# Fitting a helical minibinder to a Clytia C2 domain protein

The site on this C2 domain-containing protein from Clytia hemisphaerica posed a problem of mixed chemistry. Its strands exposed hydrophobic side chains among polar ones, and the surrounding loops carried both positive and negative charges. A binder had to cover the oily surface without stranding charged groups away from water.

Target sequence: RLLSELDDIDKESSLASVSILLCHQATYNKLEVTVQKACNLPRIGMGGQPSTYATVQLFKEDSVDKKDIVVKRNSRDPVFKEMVEFDVNIDANCPLSRYSLVISLIHKAGIVGRDEILGHVIFSISSPQKSAAEHWKFICDTPHQHLEQSHSLVDPDELLNSNESSST

Starting binder sequence: RRRRRRRRRLARARMYTLLFLYFYSMARRTDDDDDARFLRSIARAGARAADAASNDRSMFRFMESLLASQ

The 70-residue binder met the site with two helices. All structures and binding outcomes here came from computation, not measurement.

## Variant 1

With leucine in place of Arg12 and isoleucine in place of Met15, both in the binder's first helix, predicted affinity rose sharply over the starting design. Arg12 had bonded to the target's Tyr53 and Asp68, whereas leucine lay against its Thr55 and Lys66. Ile15 kept methionine's contacts with target Ile117 and His120 and added Ile106. Better nonpolar packing probably helped, though neither replacement was tested alone. This became the running best.

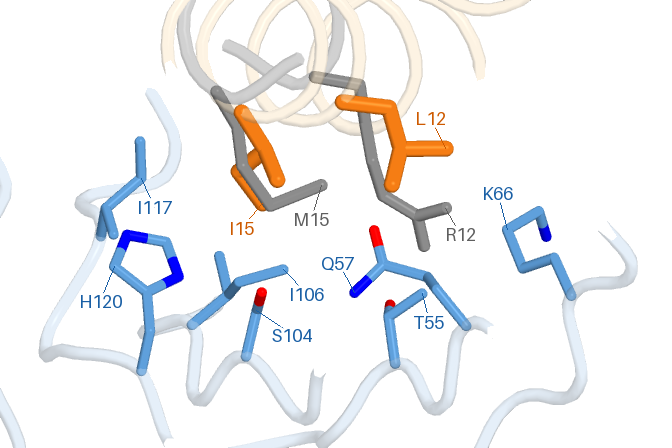
Leu12 and Ile15 near target Thr55, Lys66, Ile106, Ile117 and His120, with old side chains gray, new ones orange and target residues blue. Only one of the repeated predictions is pictured each time, with dashes for its possible hydrogen bonds; the text follows the consensus of the predictions, so the two can differ.

## Variant 2

Phenylalanine in place of both Tyr22 and Ile42 underperformed the running best in silico. Tyr22 had touched the target's Ile122, Pro128, Leu159 and Asn163, but Phe22 reached only Leu160. In the second helix, position 42 lost target Phe59. The binder had shifted, obscuring each replacement's role, and the pair was dropped.

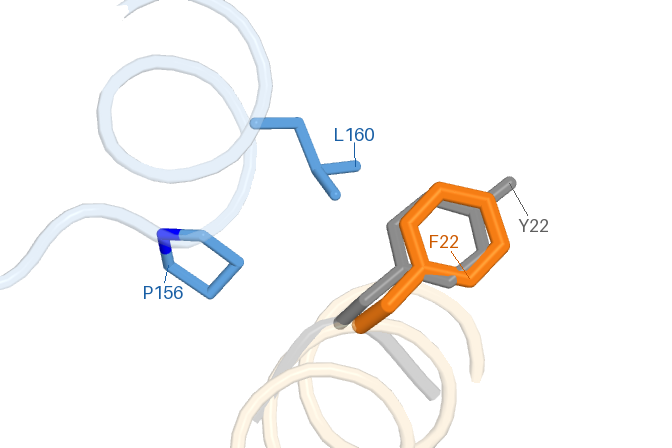
Phe22 near target Pro156 and Leu160, with the old binder laid onto the new pose.

## Variant 3

Histidine in place of Met26, with tryptophan in place of Asp34, greatly reduced predicted binding. Met26 had only grazed the target's Ser126 and Asn163, and Asp34 its Arg98. The variant had no reliable pose, a loss those faint contacts did not explain, and it was discarded.

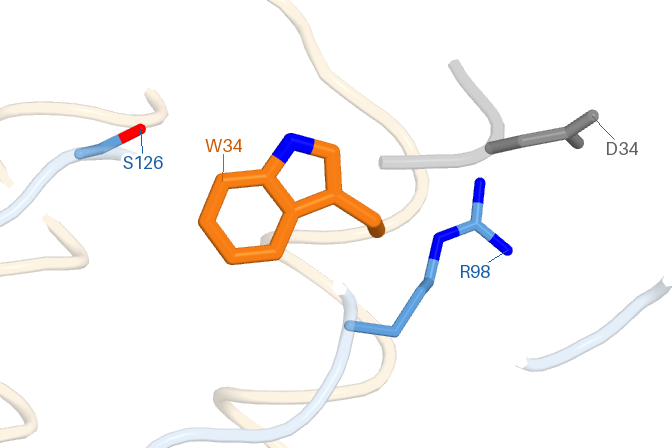
Trp34 with target Arg98 and Ser126, the variant laid onto the earlier pose.

## Variant 4

Given isoleucine in place of Leu12 and tyrosine in place of Phe38, the binder fared far worse in silico. Ile12 gave up the target's Thr55 and Lys66 and merely brushed Tyr53. Phe38 had nestled among target Glu61, Cys94 and Arg98; tyrosine retained only Arg98, while hydrogen bonding to the Asn93 backbone. Either the altered branching or the added hydroxyl may have spoiled the fit. Neither was kept.

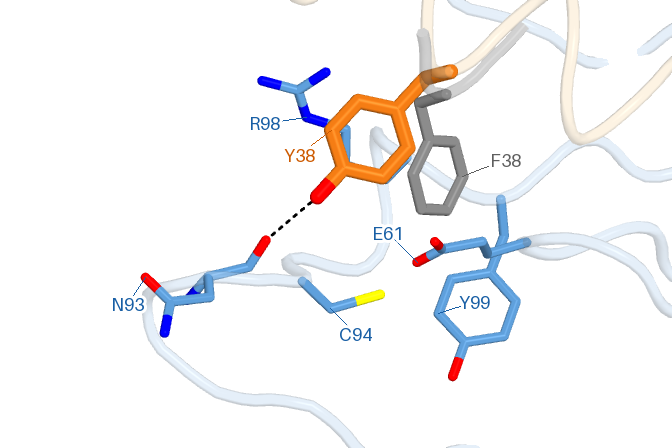
Tyr38 among target Glu61, Asn93, Cys94 and Arg98.

## Variant 5

Methionine in place of Phe38 and glutamine in place of Arg44 lowered predicted affinity. The ring's contacts disappeared, as did Arg44's salt bridge to target Asp62, which neutral glutamine could not reproduce. The binder sat differently, with neither new residue holding the target, and the running best stood.

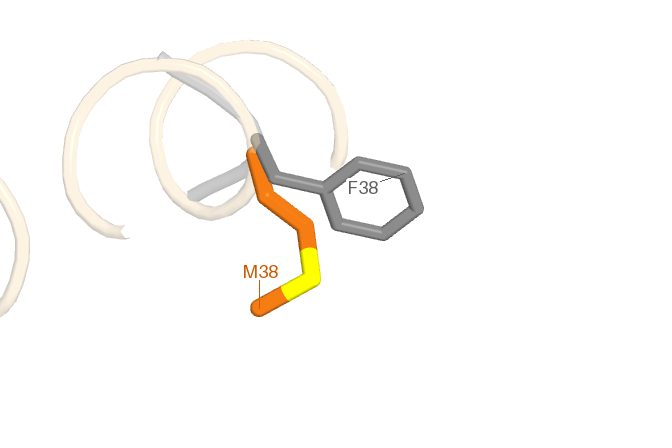
Met38, with the old binder laid onto the new pose and no target residue close enough to draw.

## Variant 6

With isoleucine in place of Met26 and glycine in place of Asp35, predicted affinity fell steeply. Met26 had been marginal, but Asp35 had formed a salt bridge with the target's Arg98. Glycine removes that charge and tends to loosen helices, which may partly explain why no dependable pose emerged. Both replacements were abandoned.

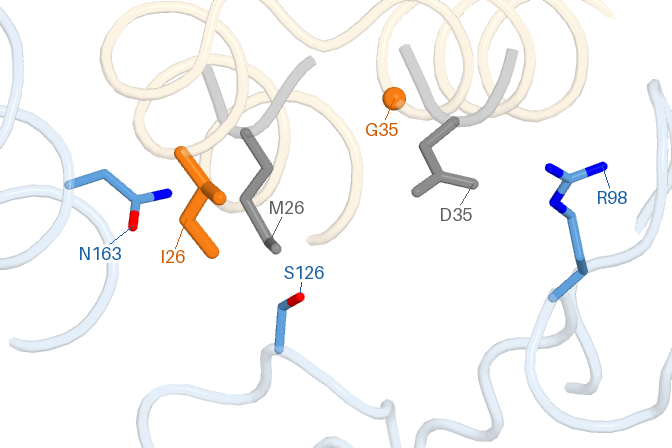
Ile26 and Gly35 with target Arg98, Ser126 and Asn163, the variant laid onto the earlier pose.

## Variant 7

Leucine in place of Phe38, on its own, reduced predicted binding. The pose changed, and leucine took over none of the ring's contacts with target Glu61, Cys94 and Arg98. Hydrophobicity alone was apparently insufficient where a broad, flat side chain had fitted. Phe38 stayed.

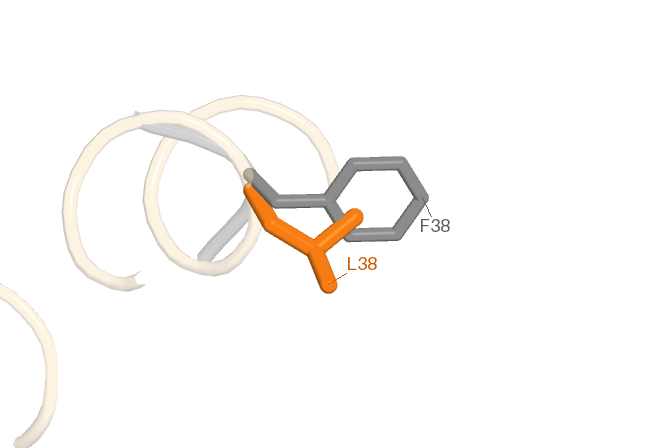
Leu38, with the old binder laid onto the new pose and no target residue within drawing range.

## Variant 8

Serine in place of Arg4, near the start of the first helix, improved predicted binding. Arginine had put a positive charge beside the target's Lys108, whereas serine hydrogen bonded to that lysine, plausibly turning repulsion into attraction. Elsewhere, binder Arg14 gained target Arg114 and Tyr16 gained Val64, while Leu21 lost Leu160. This became the running best.

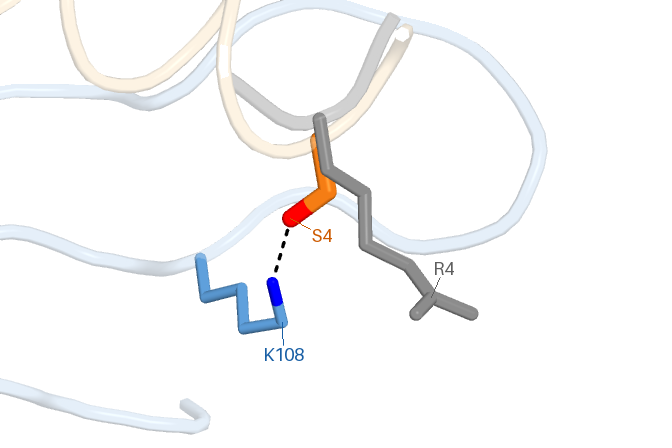
Ser4 beside target Lys108.

## Variant 9

Leucine in place of Met26, together with phenylalanine in place of Ile42, underperformed by a wide margin in silico. Met26 had rested against the target's Asn163 and Ile42 against its Phe59. In the altered pose, neither new residue found a lasting partner. The contacts did not reveal the cause, and the pair was set aside.

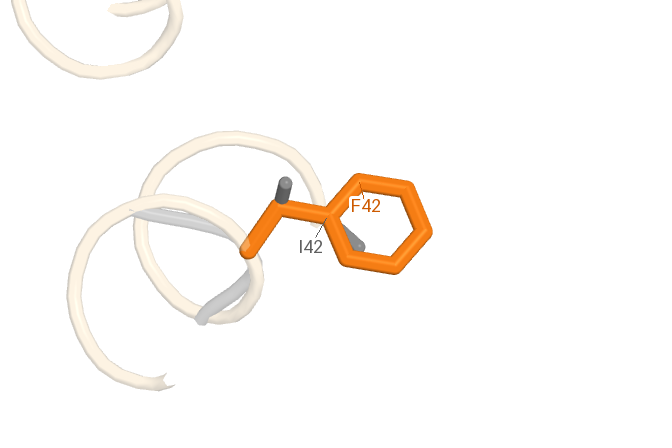
Phe42, with the old binder laid onto the new pose and no target residue near enough to show.

## Variant 10

Predicted affinity dropped sharply with glutamine in place of Tyr16 and valine in place of Phe23. Tyr16 had hydrogen bonded to the target's Gln57 and covered Phe59 and Val64, while Phe23 had met Phe59 and Ser100. The binder moved, and both smaller residues lost touch. Stripping aromatic cover from target Phe59 was a likely cause, so far as a paired change could show. Both rings were retained.

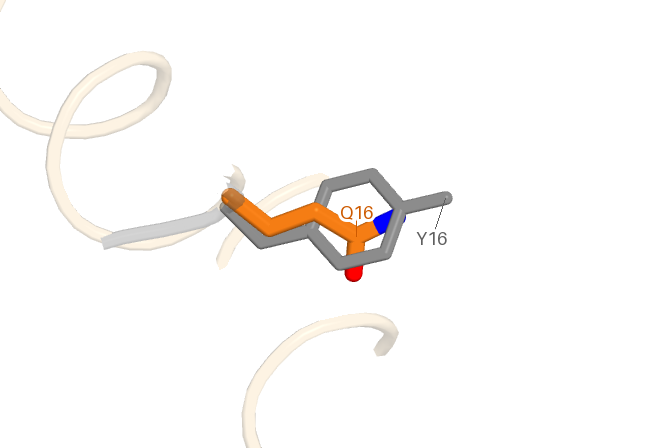
Gln16, with the old binder laid onto the new pose and no target residue in range.

## Variant 11

Aspartate in place of Arg14 and leucine in place of Arg29 strongly reduced predicted binding. Despite sharing a charge with target Arg114, Arg14 had leaned against it and hydrogen bonded to the Asp115 backbone; the shorter aspartate did neither. Position 29 remained peripheral, and binder Arg8 lost the target's Tyr53 and Asp68. Reach may have mattered more than opposite charge here. The running best was unchanged.

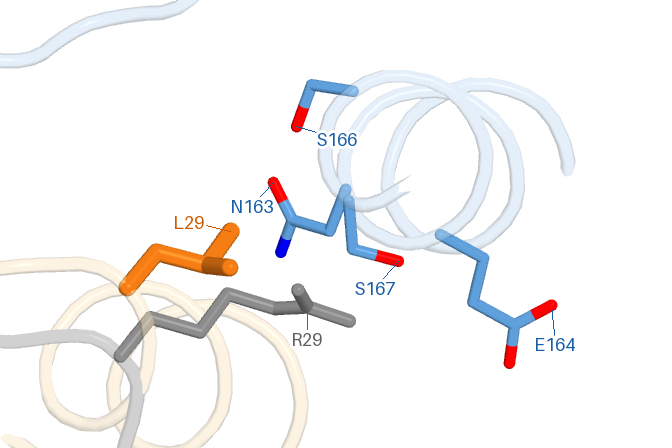
Leu29 near target Asn163, Glu164 and Ser166.

## Variant 12

Glutamine in place of Arg7, with phenylalanine in place of Ile42, outperformed the running best in silico. Arg7 had hydrogen bonded to the target's Gly110 backbone; glutamine instead lay along Arg114 and Asp115, bonding to the latter's backbone. Phe42 kept target Phe59 and added Lys60, Tyr99 and Ser100, and binder Arg37 gained a salt bridge to Glu61. Since Phe42 had also appeared in variants 2 and 9, its value seemed to depend on the accompanying changes. Both replacements entered the running best.

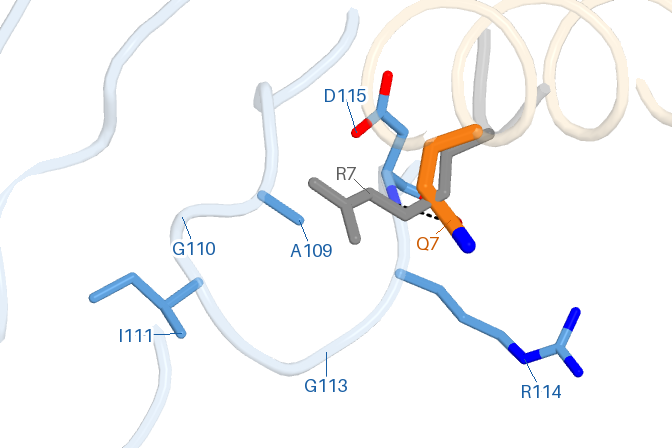
Gln7 beside target Gly110, Arg114 and Asp115.

## Variant 13

Arginine in place of Ser25 and leucine in place of Met26 left predicted binding essentially unchanged. Arg25 kept serine's contact with target Leu160 and added a salt bridge to Asp157. Met26 had by then settled against the target's Pro128 and Leu160, but leucine only skimmed Ser126 and Leu160. Gain and loss may have cancelled, and neither was adopted.

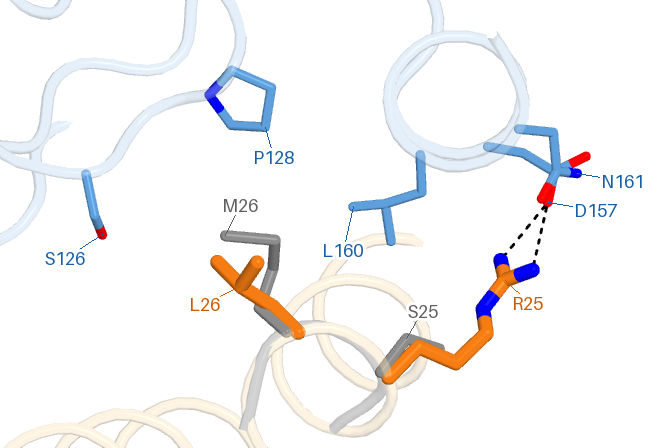
Arg25 and Leu26 near target Ser126, Pro128, Asp157 and Leu160.

## Variant 14

With phenylalanine in place of Tyr22 as the only change, predicted affinity fell steeply. Tyrosine had spanned the target's Ile122, Pro128, Pro156 and Leu160; phenylalanine, in a different pose, kept only Leu160. This isolated the hydroxyl as important to the prediction, although the contacts did not show why. Tyr22 remained.

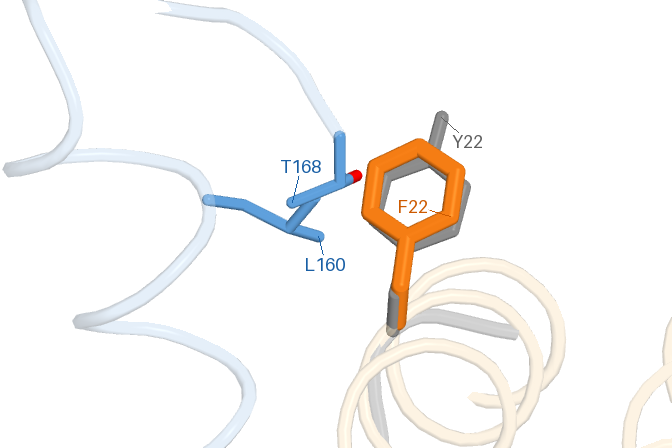
Phe22 near target Leu160 and Thr168, with the old binder laid onto the new pose.

## Variant 15

Serine in place of Phe38 underperformed in silico. It traded the ring's packing for a hydrogen bond to target Arg98, and binder Asp35, Arg37 and Arg44 all lost their salt bridges. The ring may therefore have positioned the second helix for those pairings. It was retained.

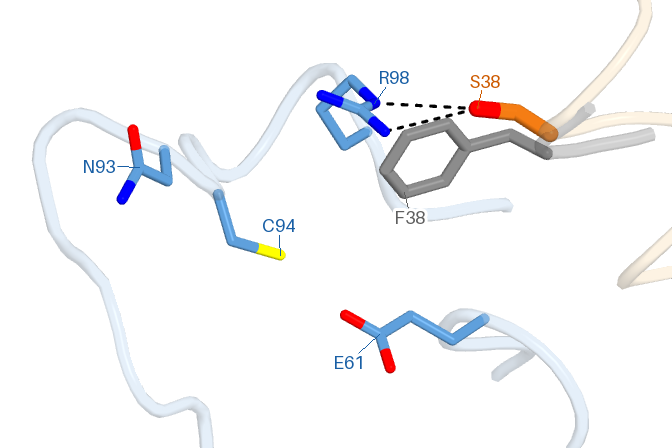
Ser38 with target Glu61, Cys94 and Arg98.

## Variant 16

Phenylalanine in place of Tyr22, combined with leucine in place of Met26, greatly reduced predicted binding. The binder shifted, Phe22 held only the target's Leu160, and position 26 lost both Pro128 and Leu160. The pattern resembled variant 14, so the missing hydroxyl could have been enough. Neither replacement was carried forward.

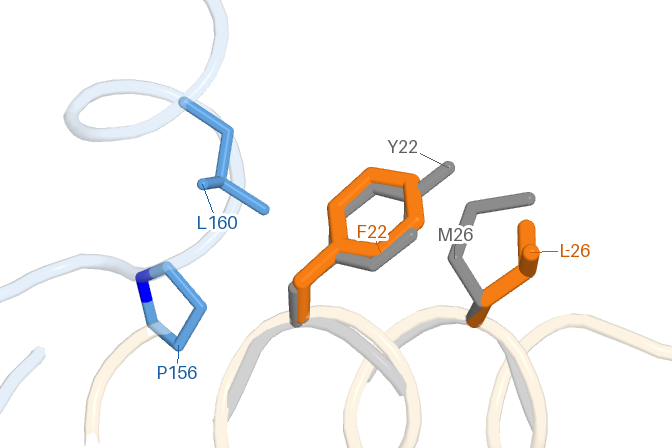
Phe22 and Leu26 with target Pro156 and Leu160, the old binder laid onto the new pose.

## Variant 17

Threonine in place of Leu18 and arginine in place of Ser25 made no clear difference to predicted affinity. Thr18 kept the target's Pro156 but lost His120. Arg25 stayed against target Leu160, formed salt bridges with Asp157 and Glu164, and hydrogen bonded to Asn161. These bonds may have been too exposed to add much, or may have offset the lost packing. The running best was kept.

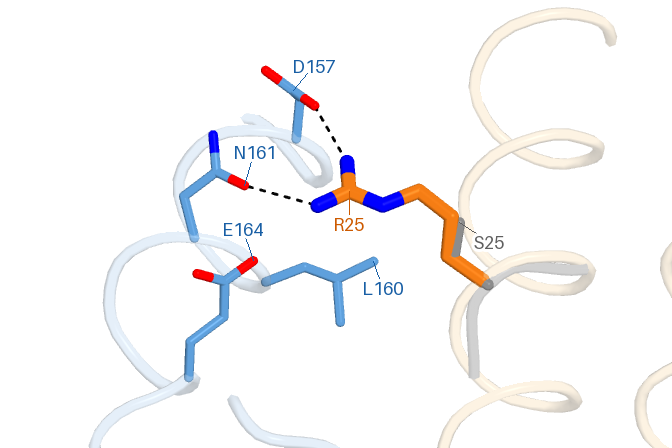
Arg25 among target Asp157, Leu160, Asn161 and Glu164.

## The final design

Variant 12 was the best overall, far outperforming the start in silico with a confidently modelled interface. It carried Ser4, Gln7, Leu12, Ile15 and Phe42.

Final binder sequence: RRRSRRQRRLALARIYTLLFLYFYSMARRTDDDDDARFLRSFARAGARAADAASNDRSMFRFMESLLASQ

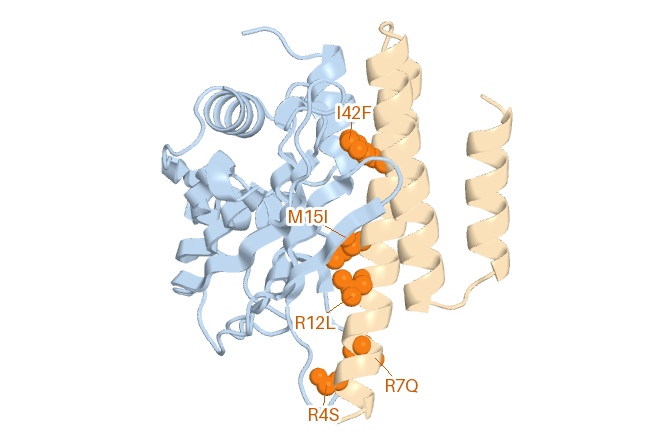
The final complex, target pale blue and binder pale orange, with side chains that differ from the start as orange spheres.

## What this target wants

The predictions favored a nonpolar, largely aromatic core. Binder Tyr16, Leu19, Phe23 and Phe42 surrounded target Phe59, while Leu12 met Thr55 and Lys66, and Ile15 met Ile106, Ile117 and His120. The clearest preferences were for tyrosine at binder position 22, against the target's Ile122, Pro128, Pro156 and Leu160, and phenylalanine at 38, among its Glu61, Cys94 and Arg98.

At the rim, the favored design set neutral polar Ser4 and Gln7 beside the target's Lys108 and Arg114. It also paired binder Asp35 with target Arg98, and Arg8, Arg37 and Arg44 with Asp68, Glu61 and Asp62.

The predictions argued against a positive charge beside target Lys108, removing the hydroxyl of binder Tyr22, and trading Phe38 for a smaller side chain. Less certainly, since the changes came in pairs, they discouraged shrinking the rings around target Phe59 or disturbing binder Arg14 and Asp35.